Our target is a thioesterase family protein from Gammaproteobacteria. The site we care about is the open edge of a β-sheet, together with the helix and loops beside it.

Here is the target: MSHLENFKKKYPVIIDLKVQWGDMDAFNHVNNIMYFRYFESARIAFFEQVGDMQMKPDKVAPILAETSCRYKLPLTYPDNIKVGARVIENQEFGFVMEYAVYSEKHSRVTSIGTGRIVMIDYTTHEKVKVPEKFLVKIAAMQNTDID

And here is our starting minibinder, 94 residues long: GYDTDTLELRDPEHDIFGRVDDMRDRRTGERLLVFHFEFNVDGGRQVQEFEFLGARLEDVIRIVASFLSKYSPDFLRFLRRFLALVRERFGGRD

The two are predicted to dock like this:
């Protein structure tokens, strides 16, 4: 199975992006700040596919509490990239997402990031348990059991 | 296995941590450089990790400095100090 096929198998939500000239810093590599913007775009697409993450009656929304990124190969302009998102760990008040950047130029995943998502009642600013309907939908998107 | 040499630096005042492992595969002699940073940013904490297989140290330092160039002055001051120590301790091993 190719690197691309493995990547597509791992990530239920994948977006396509183009590296822009302006994404690079003075050293001709995409700056790490841009990687977190790429991850953010994939996270938003993931939440859109889950649906209704902004639940008015519950006033509960996800926030990003911690992030990480591991770089194996720097991205450079030009490149067409795919950014995948998935949930890799459930937590009492949230979950950990993993992101991967597949570079067409390098024909492989060049970086992997994580983000710890915490569900917050934005009226009280307190952590709340992840609603069951989100857990069920996420498991269905990823072909995993939630039992 | 690997022969590993490690350098760590902390700034407790700003809660910044940096580490590098300079590793040599005992069988192949191939160099693996792993940098790890933890620091606060607006809205949370970041972990940044870099893996460089077979790369020259000076190229790695340049890439790390470039990737992390848009953070707070306190972090950038820490990063400059850390990378200078890395160059001093691990330079000349390419």
């Amino acid at each position: 199975m190719s690197h691309l096929e493995n990547f597509k198998k791992k990530y239920p939500v994948i977006i396509d992006l183009k590296v822009q000239w302006g994404d690079m810093d003075a050293f001709n590599h995409v700056n790490n700040i841009m990687y977190f913007r790429y991850f953010e775009s994939a996270r938003i697409a993931f939440f859109e596919q889950v649906g209704d993450m902004q639940m008015k009656p519950d006033k509960v929304a996800p926030i990003l509490a911690e992030t990480s990124c591991r770089y194996k190969l720097p991205l450079t302009y030009p490149d067409n990239i795919k950014v995948g998102a998935r949930v890799i760990e459930n937590q009492e008040f949230g979950f950990v997402m993993e992101y991967a950047v597949y570079s067409e130029k390098h024909s492989r995943v060049t970086s992997i990031g994580t983000g710890r998502i915490v569900m917050i009642d934005y009226t009280t600013h307190e952590k709340v348990k992840v609603p069951e309907k989100f857990l069920v939908k996420i498991a269905a998107m990823q072909n995993t059991d939630i039992d | 296995g690997y022969d590993t040499d490690t350098l760590e630096l902390r700034d407790p005042e700003h809660d910044i941590f940096g580490r590098v492992d300079d590793m040599r595969d005992r069988r192949t002699g191939e160099r693996l450089l792993v940098f790890h940073f933890e620091f606060n940013v607006d809205g949370g904490r970041q972990v940044q990790e870099f893996e460089f297989l077979g790369a020259r140290l000076e190229d790695v330092i340049r890439i790390v400095a470039s990737f992390l160039s848009k953070y707070s002055p306190d972090f950038l001051r820490f990063l400059r100090r850390f990378l200078a120590l890395v160059r001093e301790r691990f330079g000349g091993r390419d």

The binder's fourth strand pairs with the target's backbone from T67 to Y71, while its first helix and the following loop lie against target F27, N31, N32 and their neighbours. Every structure and binding outcome here is computed, not measured.

## Design 1: E51V/F67M

We begin with binder E51, which forms a salt bridge with target R70 and touches K72, and binder F67, which rests against target N32, Y35, Y71 and P74. Binding-wise, the E51V/F67M variant is predicted to be unchanged. V51 gives up the salt bridge and K72, while M67 gains backbone hydrogen bonds to target N31 and N32. These effects may cancel, and the start remains our working design.

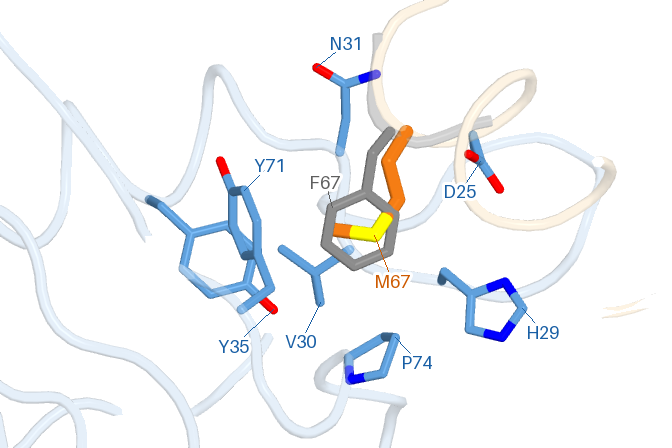
F67M, with the old side chain in gray, the new one in orange, and target residues including N31, Y35, Y71 and P74 in blue. These views use one predicted model apiece and draw its polar contacts as dashes; the discussion ignores those that don't recur across predictions.

## Design 2: F67M

Now take F67M alone, replacing the helix's ring beside target Y35 and Y71. Should it be adopted, the target is expected to be held more tightly. Methionine still touches both tyrosines, and its backbone again bonds to target N31 and N32. Its flexibility probably lets the helix settle, and the comparison suggests that E51V was a cost. We carry F67M forward.

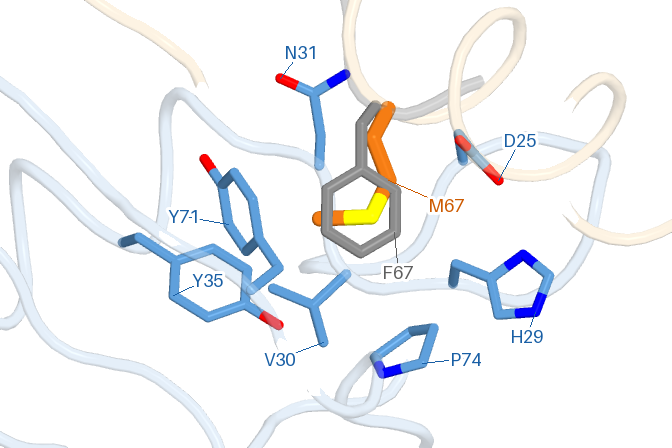
F67M beside target N31, Y35, Y71 and P74.

## Design 3: F50Y

Binder F50, on the pairing strand, leans on target Y71, and F50Y adds just a hydroxyl. The modelled complex is likely far looser than with the working design. Y50 gains a hydrogen bond to target N32, but binder Q46, Q48 and F52 each lose a contact. Accommodating that hydroxyl may disturb the strand, so we keep F50.

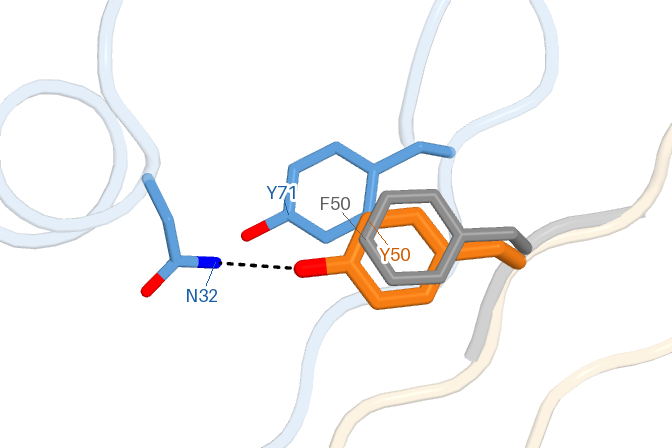
F50Y with target N32 and Y71.

## Design 4: S66L

In the binder's helix, S66 hydrogen-bonds to target D25 and touches F27. In predicted binding, the S66L variant is severely impaired. Leucine touches both residues but loses the bond to D25. A bulky, greasy group is probably a poor neighbour for that carboxylate, and serine stays.

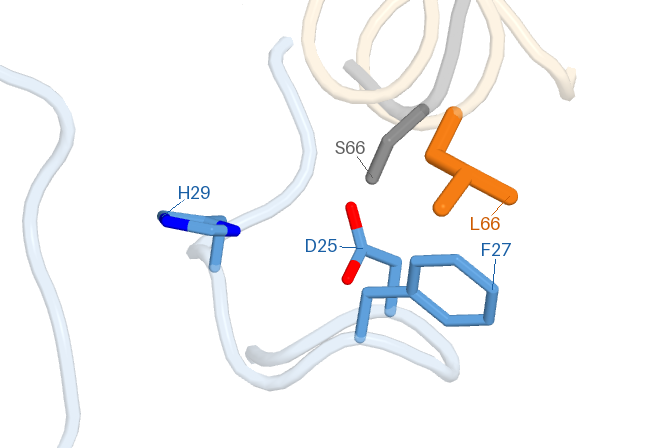
S66L near target D25, F27 and H29.

## Design 5: E49D

Binder E49 pairs with the backbone of target C69 and Y71 and, in the working design, forms a salt bridge with R70. Should E49D be adopted, we predict a much weaker hold on the target. The pairing survives, but the salt bridge goes. Aspartate's shorter reach and its poor fit to β-strands may both matter. We leave it aside.

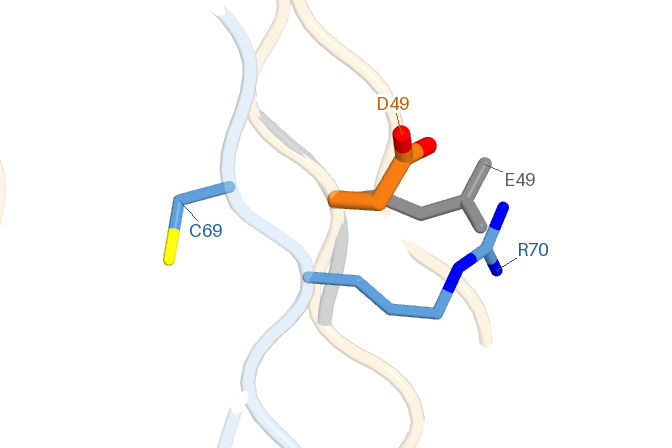
E49D opposite target C69 and R70.

## Design 6: E49V/M67F

Here valine replaces that same partner of target R70, and binder M67, against target Y35 and Y71, returns to phenylalanine. The computed complex is likely no different in strength from the working design's. V49 keeps the pairing without the salt bridge, while F67 touches target P74 and loses the backbone bond to N32. Valine suits strands and may offset the reversal at 67, so this salt bridge seems dispensable. Neither replacement is kept.

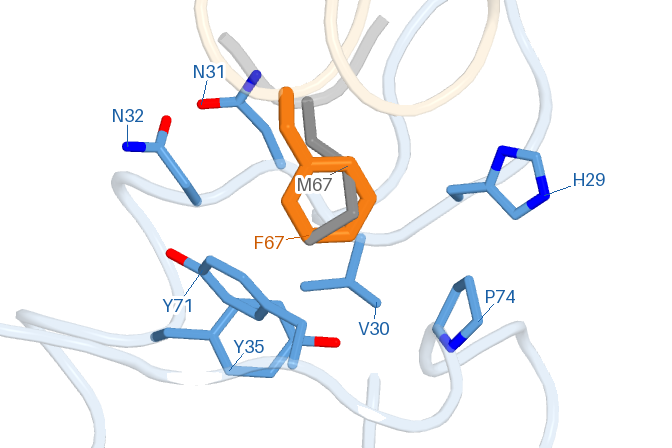
M67F among target N32, Y35, Y71 and P74.

## Design 7: E49W

What about tryptophan in place of binder E49, still facing target R70? On binding, the E49W variant is predicted to be impaired. W49 retains the backbone bonds and lies against R70, without a salt bridge. Since valine seemed tolerable, bulk may matter here as well as charge. We stay with glutamate.

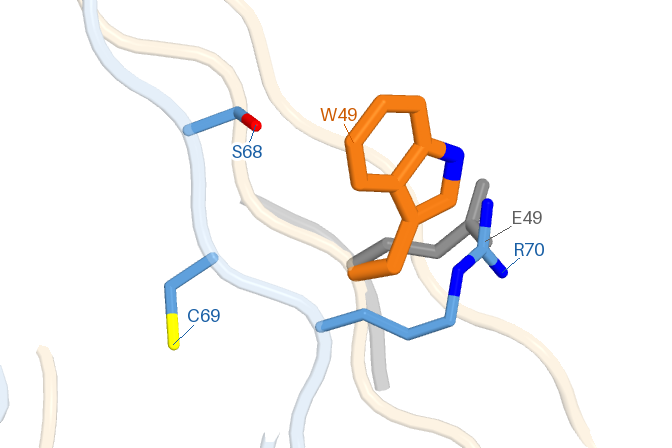
E49W alongside target S68, C69 and R70.

## Design 8: K70S

Let's move to the loop after the helix, where binder K70 touches target N31 and I33. With K70S, the target is expected to be held about equally tightly. Serine keeps only the I33 contact, which suggests that lysine's length and charge contribute little. The working design stands.

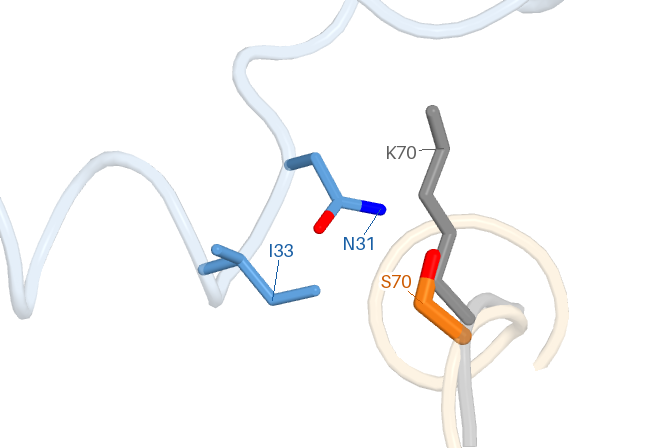
K70S next to target N31 and I33.

## Design 9: Y71Q

The binder has its own Y71, which hydrogen-bonds to target N32 and rests against it. The modelled complex bearing Y71Q is likely far tighter than with the working design. Glutamine preserves that bond, and binder Q48 and the M67 backbone make new ones to N32. A slimmer polar side chain plausibly lets its neighbours gather around the asparagine. Y71Q joins F67M in the working design.

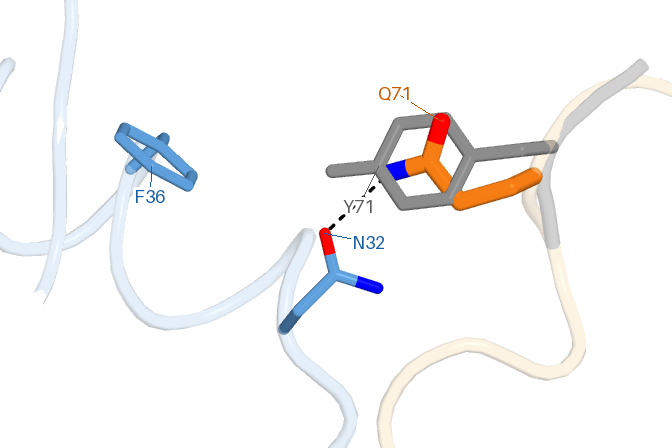
Y71Q with target N32 and F36.

## Design 10: G43E

Binder G43, in the loop before the pairing strand, only grazes target L64 and A65. Binding-wise, the G43E variant is computed to be unchanged. Glutamate brushes those residues and target I63, apparently finding no firm partner. We retain glycine.

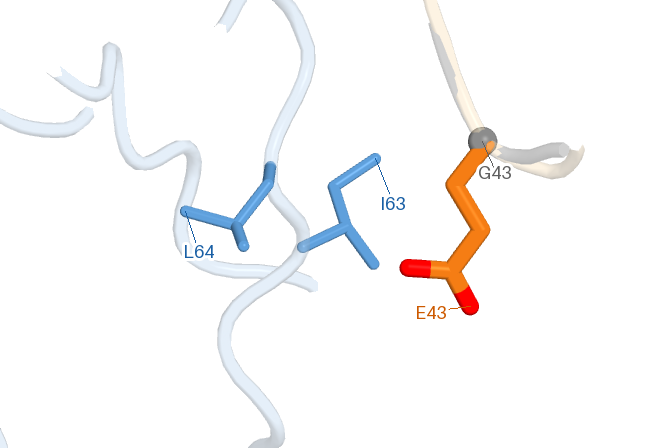
G43E near target I63 and L64.

## Design 11: K70I

We return to binder K70, beside target N31 and I33. Should K70I be adopted, the target is predicted to be held more weakly. Isoleucine touches the same residues, so the contacts don't explain this. Perhaps this loop position prefers something polar, as lysine and serine both are. Lysine remains.

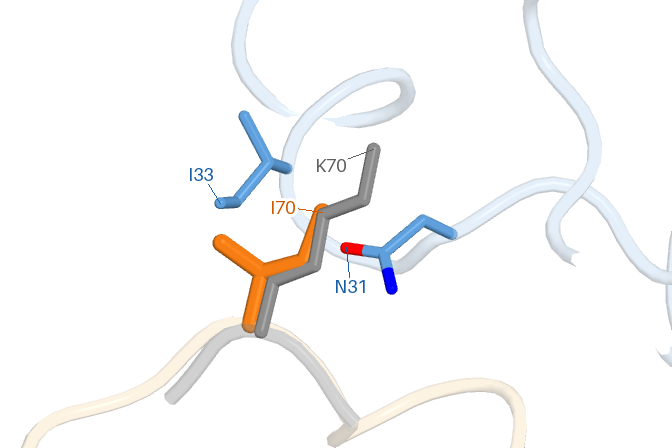
K70I beside target N31 and I33.

## Design 12: F52Y

Further along the pairing strand, binder F52 sits against target K72 and P74. The predicted complex with F52Y is likely looser than with the working design. Tyrosine keeps those contacts, but neighbouring E51 loses its salt bridge to target R70. The hydroxyl may act indirectly by nudging the strand, and we keep phenylalanine.

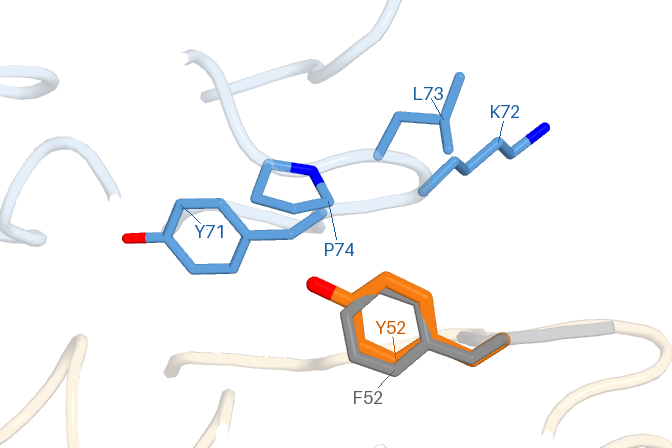
F52Y against target Y71, K72, L73 and P74.

## Design 13: M67L/L68E

Binder M67 now bonds through its backbone to target N31 and N32 and nestles against Y35, Y71 and P74, while binder L68 touches N32. Predicted binding for the M67L/L68E variant is badly impaired. L67 touches only N32, E68 has no lasting partner, and binder F52 comes away from the target. Branching at 67 or charge at 68 could unseat the helix, but we cannot separate them. Both are dropped.

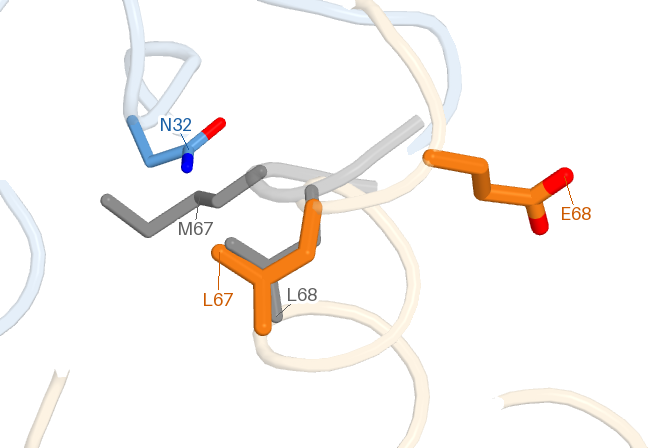
M67L/L68E near target N32, with the old binder laid onto the new pose.

## Design 14: K70T

Next, threonine replaces binder K70, the neighbour of target N31 and I33. Should we adopt K70T, we expect an equally tight hold on the target. T70 hydrogen-bonds to target N31 and N32 but lets go of I33. Those bonds may simply replace bonds to water, and the result fits a general preference for polarity here. We keep K70.

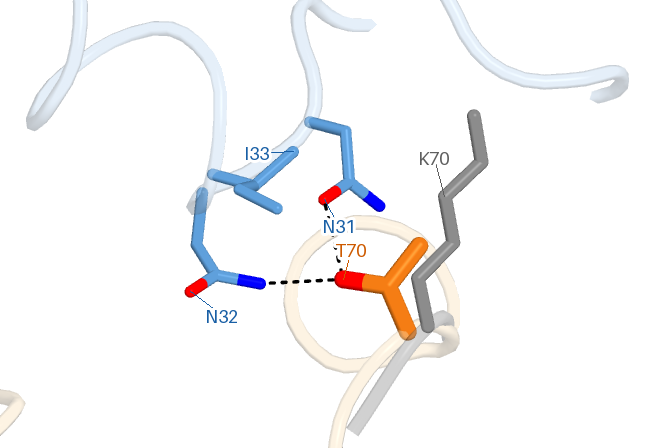
K70T with target N31, N32 and I33.

## Design 15: G44V/Q48N

On the pairing strand, binder G44 scarcely reaches target A65, while binder Q48 touches and hydrogen-bonds to target N32 and Y71. The computed complex bearing G44V/Q48N is likely tighter than with the working design. V44 lies against target L64 and E66. N48 keeps the hydrogen bonds and touches target F36, and binder Q46 now bonds to N32 instead of T67. Valine may steady the strand and the shorter amide may fit more neatly, though neither can be credited alone. We carry both forward.

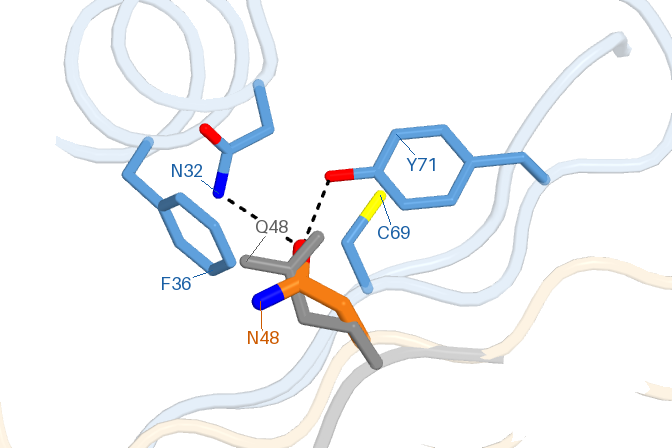
Q48N among target N32, F36, C69 and Y71.

## What this target wants

The best design of the series carries G44V/Q48N/F67M/Y71Q. It is predicted to bind far better than the start, and its interface is modelled with confidence.

Here is its sequence: GYDTDTLELRDPEHDIFGRVDDMRDRRTGERLLVFHFEFNVDGVRQVNEFEFLGARLEDVIRIVASMLSKQSPDFLRFLRRFLALVRERFGGRD

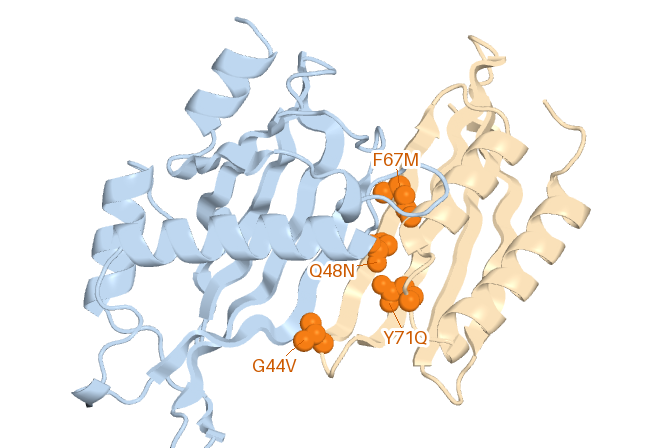
The whole final complex, with the target in pale blue, the binder in pale orange, and side chains that differ from the start as orange spheres.

So what do the predictions favor? First, a binder strand whose positions 45, 47, 49 and 51 pair with the backbone of target T67, C69 and Y71. Glutamate suits 49 and 51, facing target R70, although valine seems acceptable at 49. Phenylalanine suits 50 and 52, against target Y71, K72 and P74. Valine at 44 and asparagine at 48 are favored as a pair.

Second, they favor a helix and loop fitted to the polar patch of target D25, N31 and N32. On the binder, that means a small hydrogen-bonding serine at 66, flexible methionine at 67, a polar residue at 70 and glutamine at 71.

They argue against aspartate or tryptophan at binder position 49, tyrosine at 50 or 52, leucine at 66, isoleucine at 70, and M67L/L68E together. And when you see a new hydrogen bond, check what its neighbours gain or lose, because here that bond alone does not guarantee better predicted binding.